The target is a CENP-V/GFA domain-containing protein from Endocarpon pusillum, or possibly one domain of it.

Target sequence: MSSNQQNQDQEQQRAPSPTNQSTNTHENGDTSTSRSDQDEWKQRPPYQIHRSSDSFHAVWNGKCHCGKTRYQLSRDKPLAAKYCHCTTCQRLHGSPFQWAAIFHKTDINFTHGHHDLAWYDPSECTTRHKLPCKVSCAYCRTPIMDEGRNMILLFPTLIEGINSKEGREAFKPECHMFYSRRVVDIKDGVPKWDGINEESKRMDEDGNIIEDEHKKEGGEHEQKRQKT

Starting minibinder: RRRRRRSSLIDLHFFFIANLEVDYYKKKAKASKSKKDAKIVAEMVELRNALIEIMQSDDDDEDSDARFRRYLRRLEDLLSLLQ

Predicted complex (target, then binder):
């Protein structure tokens, strides 16, 4: 029984596409139609489909590079937008940092390609749908979103019109997170944090810690002093 | 083994996502006044604070990454109880 090489670890690592869950044996019957049609989570946000504009009012449209994955957004501005310089973002995207815009799972409606997505669970390094996970177009591999339990992080460069004045203003990042991990200085005047905003020290654009930047009137997020 | 220098906190982005969920459930538990949810949220907040402390440590402690992953996994397990 020791099968060598594939047991638990490999089984999780191998399937590159969800329609290709080769080690799963649920197909013992002709029960059908694909198992993905019966997966309950695909019937809930963000995968719930709205066919009528009466049930989903689109403000923005996004798509992957090949155009097979397309979606609408019903919120005119994200809940927040940030640049993340952490090494996970750098590796998963092959990029100096990731521009992320936070939305609720109910703010998105896929119009194309929702059956052709690929999931990656970084905690176990598998392709199963286990939250939080990265979701991409299964064909061209464009990253589409990071899926959490209640929120999704979208990548504004997929939004049609993002290069316009209106798009840049709507998705403007509020801060840089993990700026100490940066591979390039970004001198854009946007607040920079050593880790997560409000939970780490502020930094200037050259990467120096700013110790006295810790007061604000809106202190609704300052419930924690990091010093202890 | 681990990269002994500069401990790589390879799940930082996904800790950021988990932290957003903690904030969401803190607000939700206060609004609903659920004592059961409040206990779960309190443990999640303690785990988040411990994770932040690990991130702020600049040492190449061999166990740092393992503790970070273990605490993050526990935090995610607690989050799943609230659904």
């Amino acid at each position: 029984m020791s099968s060598n090489q594939q047991n638990q670890d490999q089984e999780q690592q191998r399937a590159p596409s969800p329609t290709n869950q080769s080690t799963n044996t649920h197909e013992n019957g002709d029960t059908s139609t694909s198992r993905s049609d019966q997966d309950e989570w695909k019937q809930r946000p963000p995968y719930q489909i709205h066919r009528s504009s009466d049930s989903f009012h689109a403000v923005w449209n996004g798509k992957c590079h090949c155009g097979k994955t397309r979606y609408q957004l019903s919120r005119d501005k994200p809940l927040a937008a940030k640049y993340c310089h952490c090494t996970t973002c750098q590796r998963l995207h092959g990029s100096p940092f990731q521009w992320a815009a936070i939305f609720h799972k109910t703010d998105i409606n896929f119009t194309h390609g929702h059956h052709d997505l690929a999931w990656y669970d970084p905690s176990e390094c598998t392709t199963r749908h286990k939250l939080p996970c990265k979701v991409s177009c299964a064909y061209c591999r464009t990253p589409i979103m990071d899926e959490g339990r209640n929120m999704i992080l979208l990548f504004p460069t997929l939004i049609e019109g993002i290069n316009s004045k209106e798009g840049r203003e709507a998705f403007k990042p509020e801060c840089h997170m993990f700026y100490s991990r940066r591979v390039v200085d970004i001198k854009d005047g946007v607040p920079k944090w050593d880790g997560i905003n409000e939970e780490s020290k502020r930094m200037d654009e050259d990467g120096n810690i700013i110790e006295d930047e810790h007061k604000k009137e809106g202190g609704e997020h300052e419930q924690k002093r990091q010093k202890t | 083994r681990r990269r002994r220098r500069r401990s790589s906190l390879i799940d930082l982005h996904f800790f950021f996502i988990a932290n957003l969920e903690v904030d969401y459930y803190k607000k939700k538990a206060k609004a609903s006044k659920s004592k059961k949810d409040a206990k779960i949220v309190a443990e999640m907040v303690e785990l988040r604070n411990a994770l932040i402390e690990i991130m702020q440590s600049d040492d190449d402690d061999e166990d740092s990454d393992a503790r970070f992953r273990r605490y993050l996994r526990r935090l995610e397990d607690l989050l799943s109880l609230l659904q």

All structures and outcomes here come from computation, and none has been measured in an experiment.

## Trial 1

p.Leu9Asp + p.Phe14Thr + p.Arg48Lys outperforms the starting design in silico. In the binder's first helix, Phe14 lies against target Thr88, Leu92, Pro122, Pro132 and Cys133, while the smaller threonine keeps only Pro132. Asp9 makes no lasting contact, and Lys48, in the second helix, gains a salt bridge to target Glu199. Removing a bulky ring may let the binder settle differently, since the pose shifts, but no swap is isolated. All three carry forward.

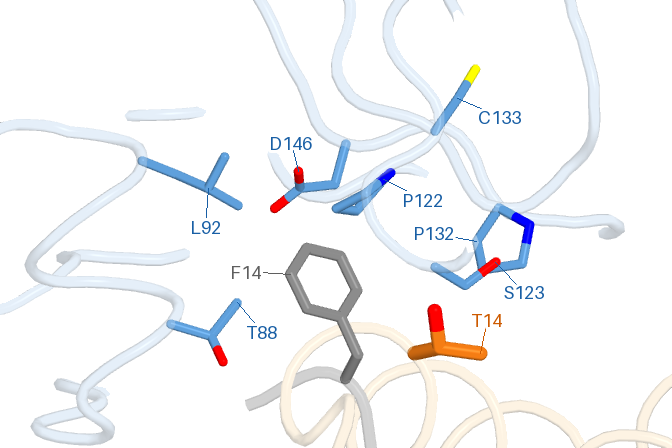
Binder p.Phe14Thr near target Thr88, Pro122, Pro132 and Cys133, with the old side chain gray, the new one orange and target residues blue. These views use one predicted model apiece and draw its polar contacts as dashes; the discussion ignores those that don't recur across predictions.

## Trial 2

p.Arg3Asn + p.Phe16Tyr + p.Glu21Tyr brings a large predicted loss. The variant cannot be placed reliably, so only the old contacts offer clues. Binder Phe16 rests on target Lys82, Leu153 and Met177, a largely nonpolar setting that may not accept a hydroxyl. Binder Glu21 hydrogen-bonds to the backbone of target Arg149, which a bulky tyrosine might not reproduce. Binder Arg3 has no stable partner.

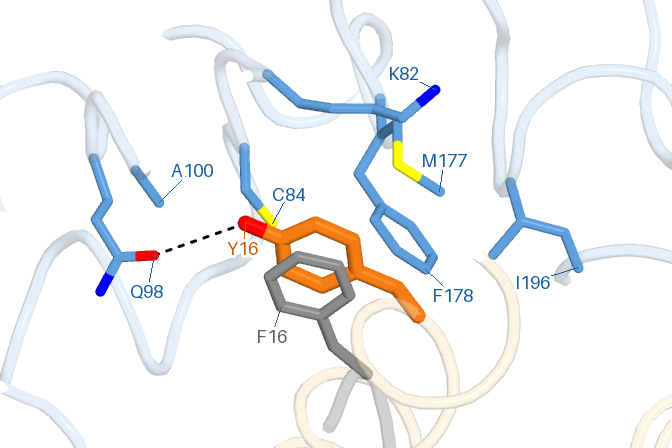
Binder p.Phe16Tyr among target Lys82, Met177, Phe178 and Ile196.

## Trial 3

p.Arg1Asp + p.Tyr24Arg + p.Ser80Val is predicted to be tolerated, leaving the best design so far unchanged. At binder position 24, arginine gives up the tyrosine's contact with target His104 but still lies along Asn150 and Met151, so a long side chain may substitute for the ring. Binder position 1 stays free, and position 80 only grazes target Arg149.

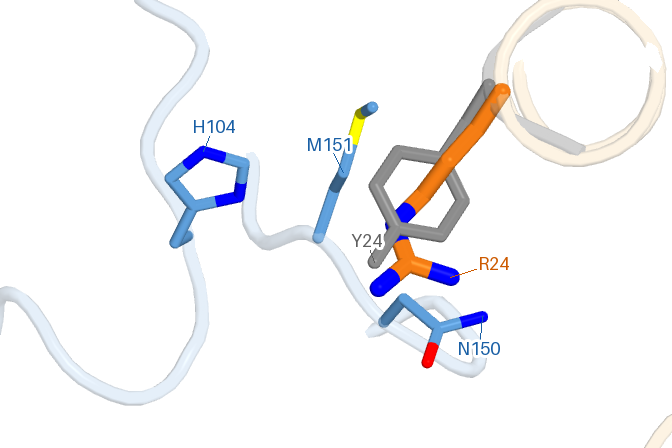
Binder p.Tyr24Arg beside target His104, Asn150 and Met151.

## Trial 4

p.Phe15Ile scores about level with the best design so far and is not kept. The binder's phenylalanine packs against target Ile196, which isoleucine scarcely reaches. The pose shifts and binder Ile52 picks up Ile196, perhaps making up for the missing ring.

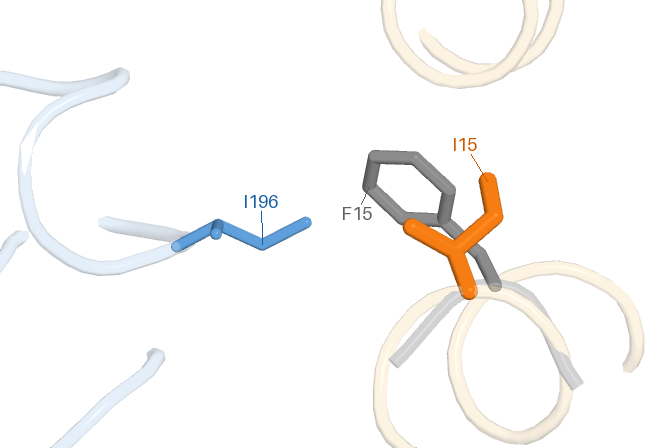
Binder p.Phe15Ile next to target Ile196.

## Trial 5

p.Thr14Ile + p.Asn19Ala + p.Leu20Asn is expected to hurt. Binder Leu20 covers target Ile102 and Leu153. Asparagine keeps Ile102 and hydrogen-bonds to target Lys82, but a polar amide may be a poor cover for this hydrophobic patch. Binder Ala19 largely loses target Ile196, while Ile14 retains target Pro132. The pose also moves, costing binder His13 its hydrogen bond to target Asp146. The swaps are discarded.

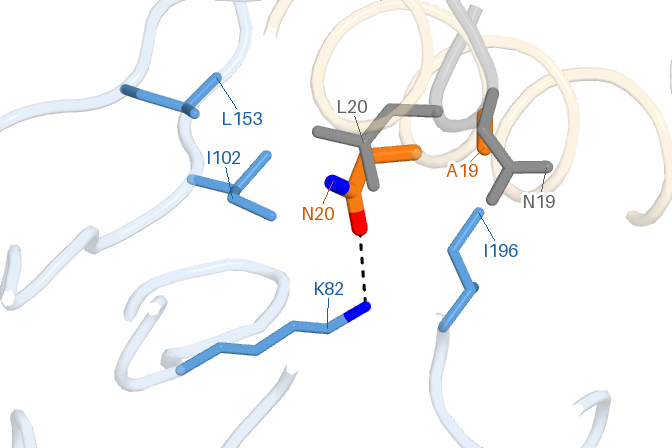
Binder p.Leu20Asn and p.Asn19Ala with target Lys82, Ile102, Leu153 and Ile196.

## Trial 6

p.Ser8Met + p.Phe16Pro + p.Gln56Leu scores far below the best design so far, with no dependable model of the complex. Proline is the likeliest cause, since it removes the binder's Phe16 ring and tends to break a helix. However, leucine also cannot make the hydrogen bond from binder Gln56 to the backbone of target Glu199. Binder Ser8 has no lasting contact to lose.

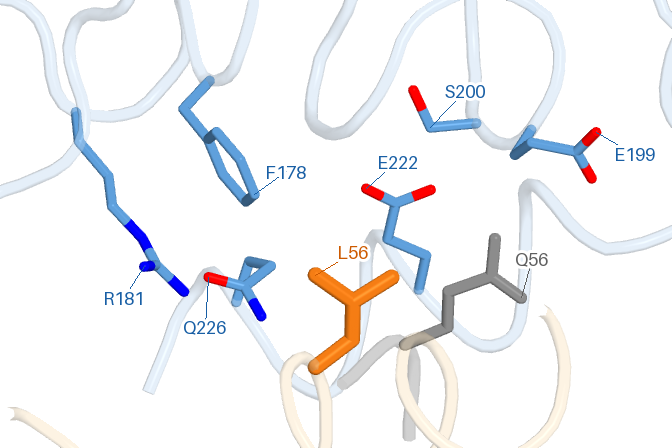
Binder p.Gln56Leu near target Phe178, Arg181, Glu199 and Ser200.

## Trial 7

p.Glu76Phe is a predicted gain and carries forward. This position in the binder's third helix trades a salt bridge with target Arg149 for packing against target Pro132. Aromatic rings stack well on proline, which may be worth more than a charge pair competing with water. The pose adjusts too, and binder Thr14 gains a hydrogen bond to target Ser123.

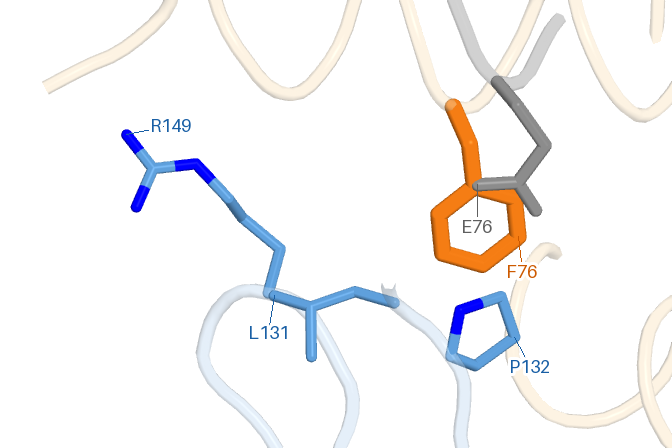
Binder p.Glu76Phe with target Leu131, Pro132 and Arg149.

## Trial 8

p.His13Gln + p.Ile52Leu + p.Leu82Ala underperforms in silico and is dropped. Like the histidine, binder Gln13 touches target Thr88 and Cys89 and hydrogen-bonds to Asp146. It adds a bond to target Gln98 but no longer packs against Asp146. Binder Leu52 keeps target Glu199, whereas Ala82 loses a backbone hydrogen bond to target Arg149. Binder Phe16 also leaves target Ile196. These losses may outweigh the added polar contact.

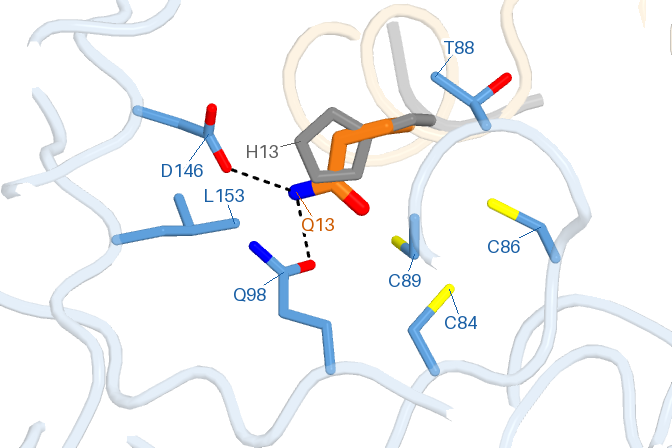
Binder p.His13Gln among target Thr88, Cys89, Gln98 and Asp146.

## Trial 9

p.Ile17Val is predicted to be damaging, so isoleucine stays. In the binder's first helix, Ile17 spans target Pro132, Asp146 and Leu153, while valine reaches only Leu153. The two are similarly hydrophobic and differ by one carbon, which suggests that this site needs the extra reach.

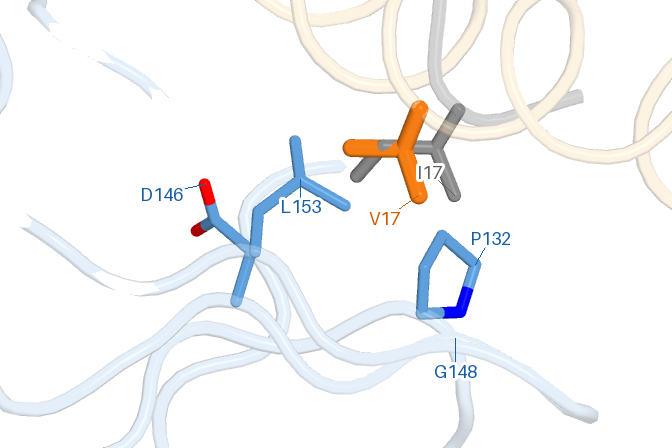
Binder p.Ile17Val between target Pro132, Asp146 and Leu153.

## Trial 10

p.Leu20Tyr + p.Glu21Thr + p.Tyr24Asn is expected to hurt severely, and no trustworthy pose emerges. The swaps alter much of one face of the binder's first helix. Tyrosine may crowd the place of Leu20 on target Ile102 and Leu153. Threonine is probably too short for the hydrogen bonds from Glu21 to the backbone of target Arg149, Asn150 and Met151. Asparagine offers less surface than Tyr24 to target His104, Asn150 and Met151.

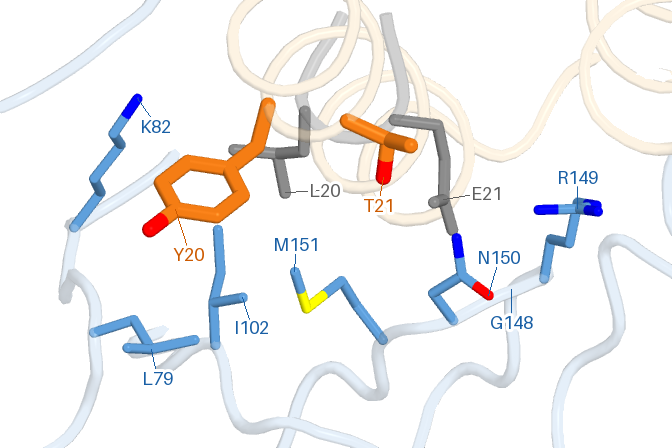
Binder p.Leu20Tyr and p.Glu21Thr with target Ile102, Arg149, Asn150 and Met151.

## Trial 11

p.Leu12Tyr + p.Tyr25Ala + p.Ser80Tyr makes no clear predicted difference and is not adopted. Binder Tyr12 keeps the leucine's contacts with target Cys86 and Phe178 and adds hydrogen bonds to Thr88 and Arg181. Binder Tyr80 gains packing on target Leu131 and Arg149. Meanwhile, binder Ala25 abandons target Arg149 and Asn150, and the backbone bonds from binder Leu79 and Leu82 to Arg149 disappear. Gains and losses may cancel.

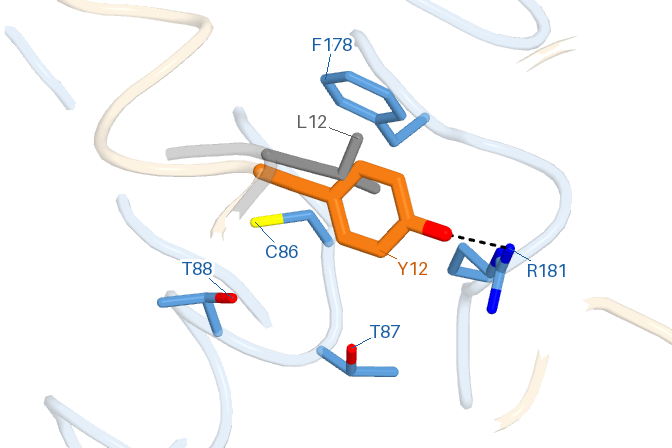
Binder p.Leu12Tyr near target Cys86, Thr88, Phe178 and Arg181.

## Trial 12

p.Leu12Gly + p.Glu21Asp + p.Phe76Leu underperforms by a wide margin in silico, leaving the binder's placement uncertain. Glycine removes the side chain resting on target Cys86 and Phe178 and may loosen the helix. Aspartate keeps the charge of binder Glu21 but may fall short of the target's Arg149–Met151 backbone. Leucine removes the ring on target Pro132. Any of these could be responsible.

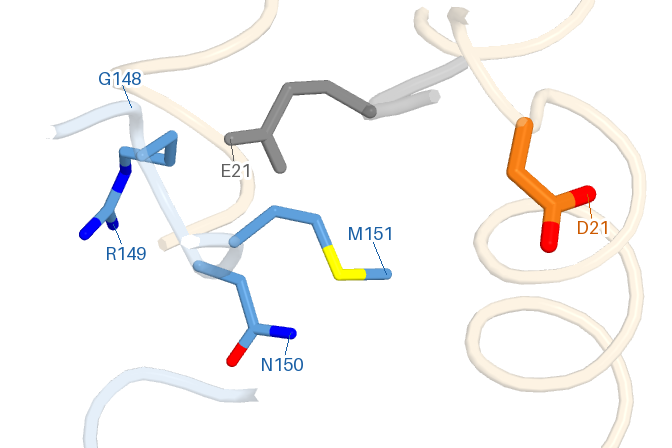
Binder p.Glu21Asp, laid onto the earlier design's pose, beside target Arg149, Asn150 and Met151.

## Trial 13

p.Arg5Glu + p.Asp11Tyr + p.Ser80Lys is predicted to be advantageous, and all three swaps are kept. In the binder's N-terminal tail, Arg5 has no stable partner, but glutamate meets target Thr87 and forms a salt bridge with Arg91. Binder Tyr11 packs against target Ser123 where aspartate made a hydrogen bond, and Lys80 only brushes target Arg149. Binder Arg1 and Arg2 now hydrogen-bond to target Arg182, with Arg1 also reaching Gly207. Anchoring the tail plausibly contributes to the gain.

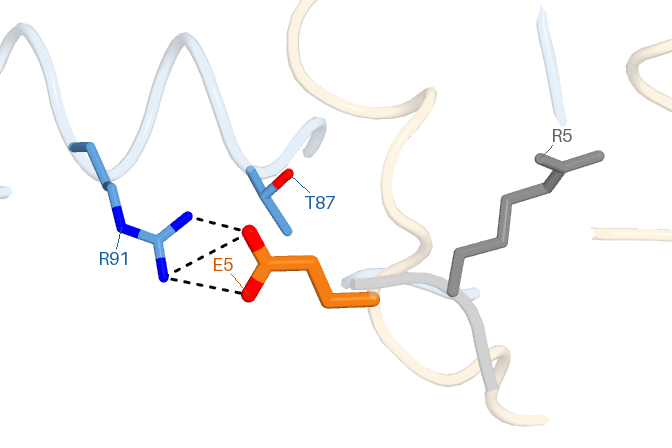
Binder p.Arg5Glu with target Thr87 and Arg91, the old binder laid onto the new pose.

## Trial 14

p.Tyr11Asp + p.Tyr25Asn + p.Ser34Asp produces a large predicted loss and is set aside. Binder Asp11 only skims target Thr88 and Ser123. Binder Asn25 loses the tyrosine's packing and hydrogen bonds with target Arg149 and Asn150, while position 34 stays off the interface. The tail's bonds to target Arg182 and Gly207 also vanish, hinting that Tyr11 may help hold that arrangement.

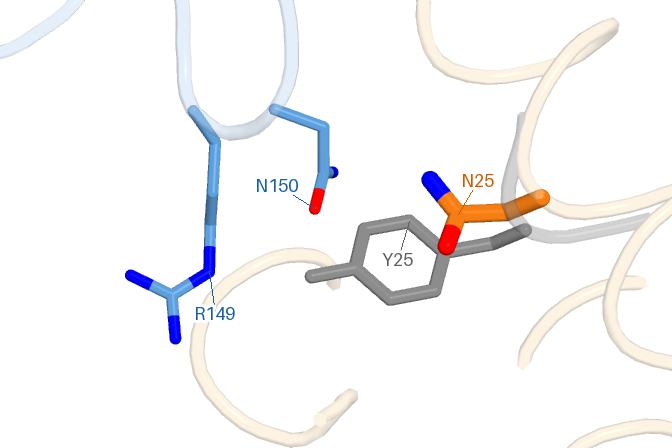
Binder p.Tyr25Asn beside target Arg149 and Asn150.

## Trial 15

p.Ile10Lys + p.His13Met + p.Ile52Val scores above the best design so far and replaces it. Binder His13 sits on target Thr88 and Cys89 and hydrogen-bonds to Asp146. Methionine gives up that bond and extends across target Pro122, Pro132, Cys133, Lys134 and Asp146, where a flexible nonpolar chain may fit more snugly. Binder Lys10 loses a backbone bond to target Thr88, and Val52 stays on target Glu199. Methionine shows the clearest new packing, though it is not tested alone.

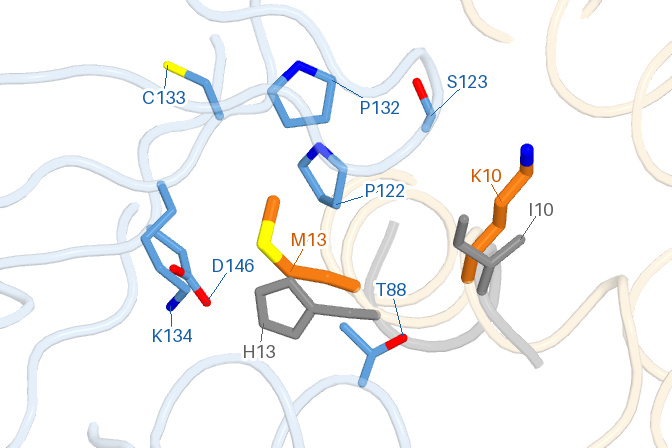
Binder p.His13Met and p.Ile10Lys among target Thr88, Pro122, Pro132, Cys133, Lys134 and Asp146.

## Trial 16

p.Arg3Trp + p.Met13Lys + p.Asn19Phe is predicted to be damaging and does not carry forward. Binder Lys13 forms a salt bridge with target Asp146 and a hydrogen bond to Gln98, but leaves the patch around Pro122 and Pro132. Binder Trp3 loses the arginine's contacts with target Ser180 and Arg181, and binder Arg1 releases target Gly207 and Ile209. The salt bridge and new packing of binder Phe19 on target Ile196 and Glu199 apparently do not compensate.

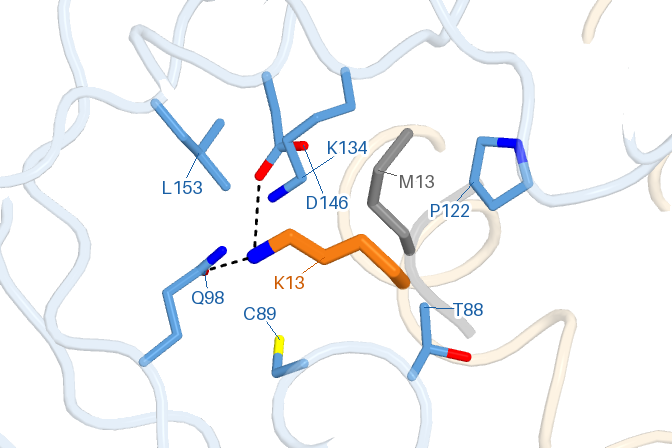
Binder p.Met13Lys with target Gln98, Pro122, Lys134 and Asp146.

## Trial 17

p.Tyr25Asn on its own underperforms in silico, so tyrosine remains. The shorter side chain loses the hydrogen bond to target Asn150, and binder Phe16 slips off target Ile102 and Ile196. Tyrosine may help steady the helix against the target. Alanine also lacks its reach, but in trial 11 the accompanying swaps could have masked the cost.

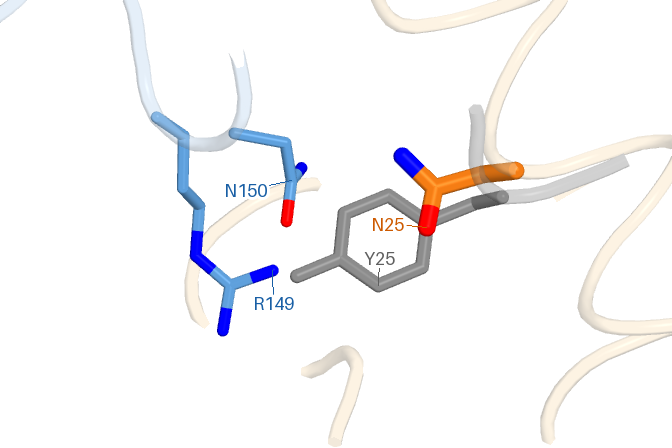
Binder p.Tyr25Asn alongside target Arg149 and Asn150.

## Trial 18

p.Gln83Ser is predicted to be neutral and is not taken up. The binder's C-terminal glutamine makes only glancing contact with target Arg149, and serine has no stable partner, so there is probably little to lose.

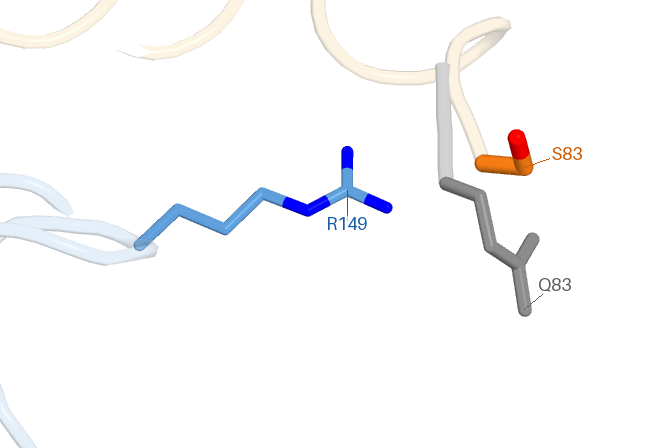
Binder p.Gln83Ser near target Arg149.

## The resulting design

The overall best is the design from trial 15, which combines the swaps from trials 1, 7, 13 and 15. It scores far above the start and has a confidently predicted interface.

Final minibinder: RRRRERSSDKYLMTFFIANLEVDYYKKKAKASKSKKDAKIVAEMVELKNALVEIMQSDDDDEDSDARFRRYLRRLFDLLKLLQ

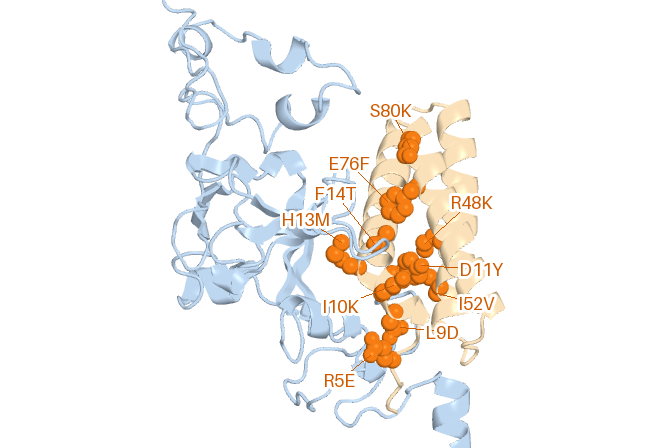
The whole final complex, with the target pale blue, the binder pale orange and side chains that differ from the start as orange spheres.

## What this target wants

The predictions favor a first helix with a close-fitting nonpolar face. That means binder Leu12 on target Cys86 and Phe178, Met13 around target Pro122 and Pro132, and Phe16, Ile17 and Leu20 over the target's Ile102 and Leu153 region. Isoleucine at binder position 17 and an aromatic ring at 76, against target Pro132, are each supported by a single swap.

At the target's Arg149–Met151 loop, the models favor long hydrogen-bonding side chains: binder Glu21 for the backbone and Tyr25 for Asn150. Acidic binder residues at 5 and 9 pair with target Arg91 and Arg181, and binder Lys48 pairs with target Glu199. Binder Tyr11 and Thr14 sit by target Ser123. Binder positions 15, 24, 80 and 83 appear more forgiving.

The predictions argue against shortening binder Ile17 or putting asparagine at 25. More tentatively, because the evidence comes from combined swaps, avoid replacing binder Phe16 or Glu21, putting polar side chains at 13 or 20, or introducing proline or glycine into the first helix. An added hydrogen bond or salt bridge is not necessarily a predicted gain when it costs packing.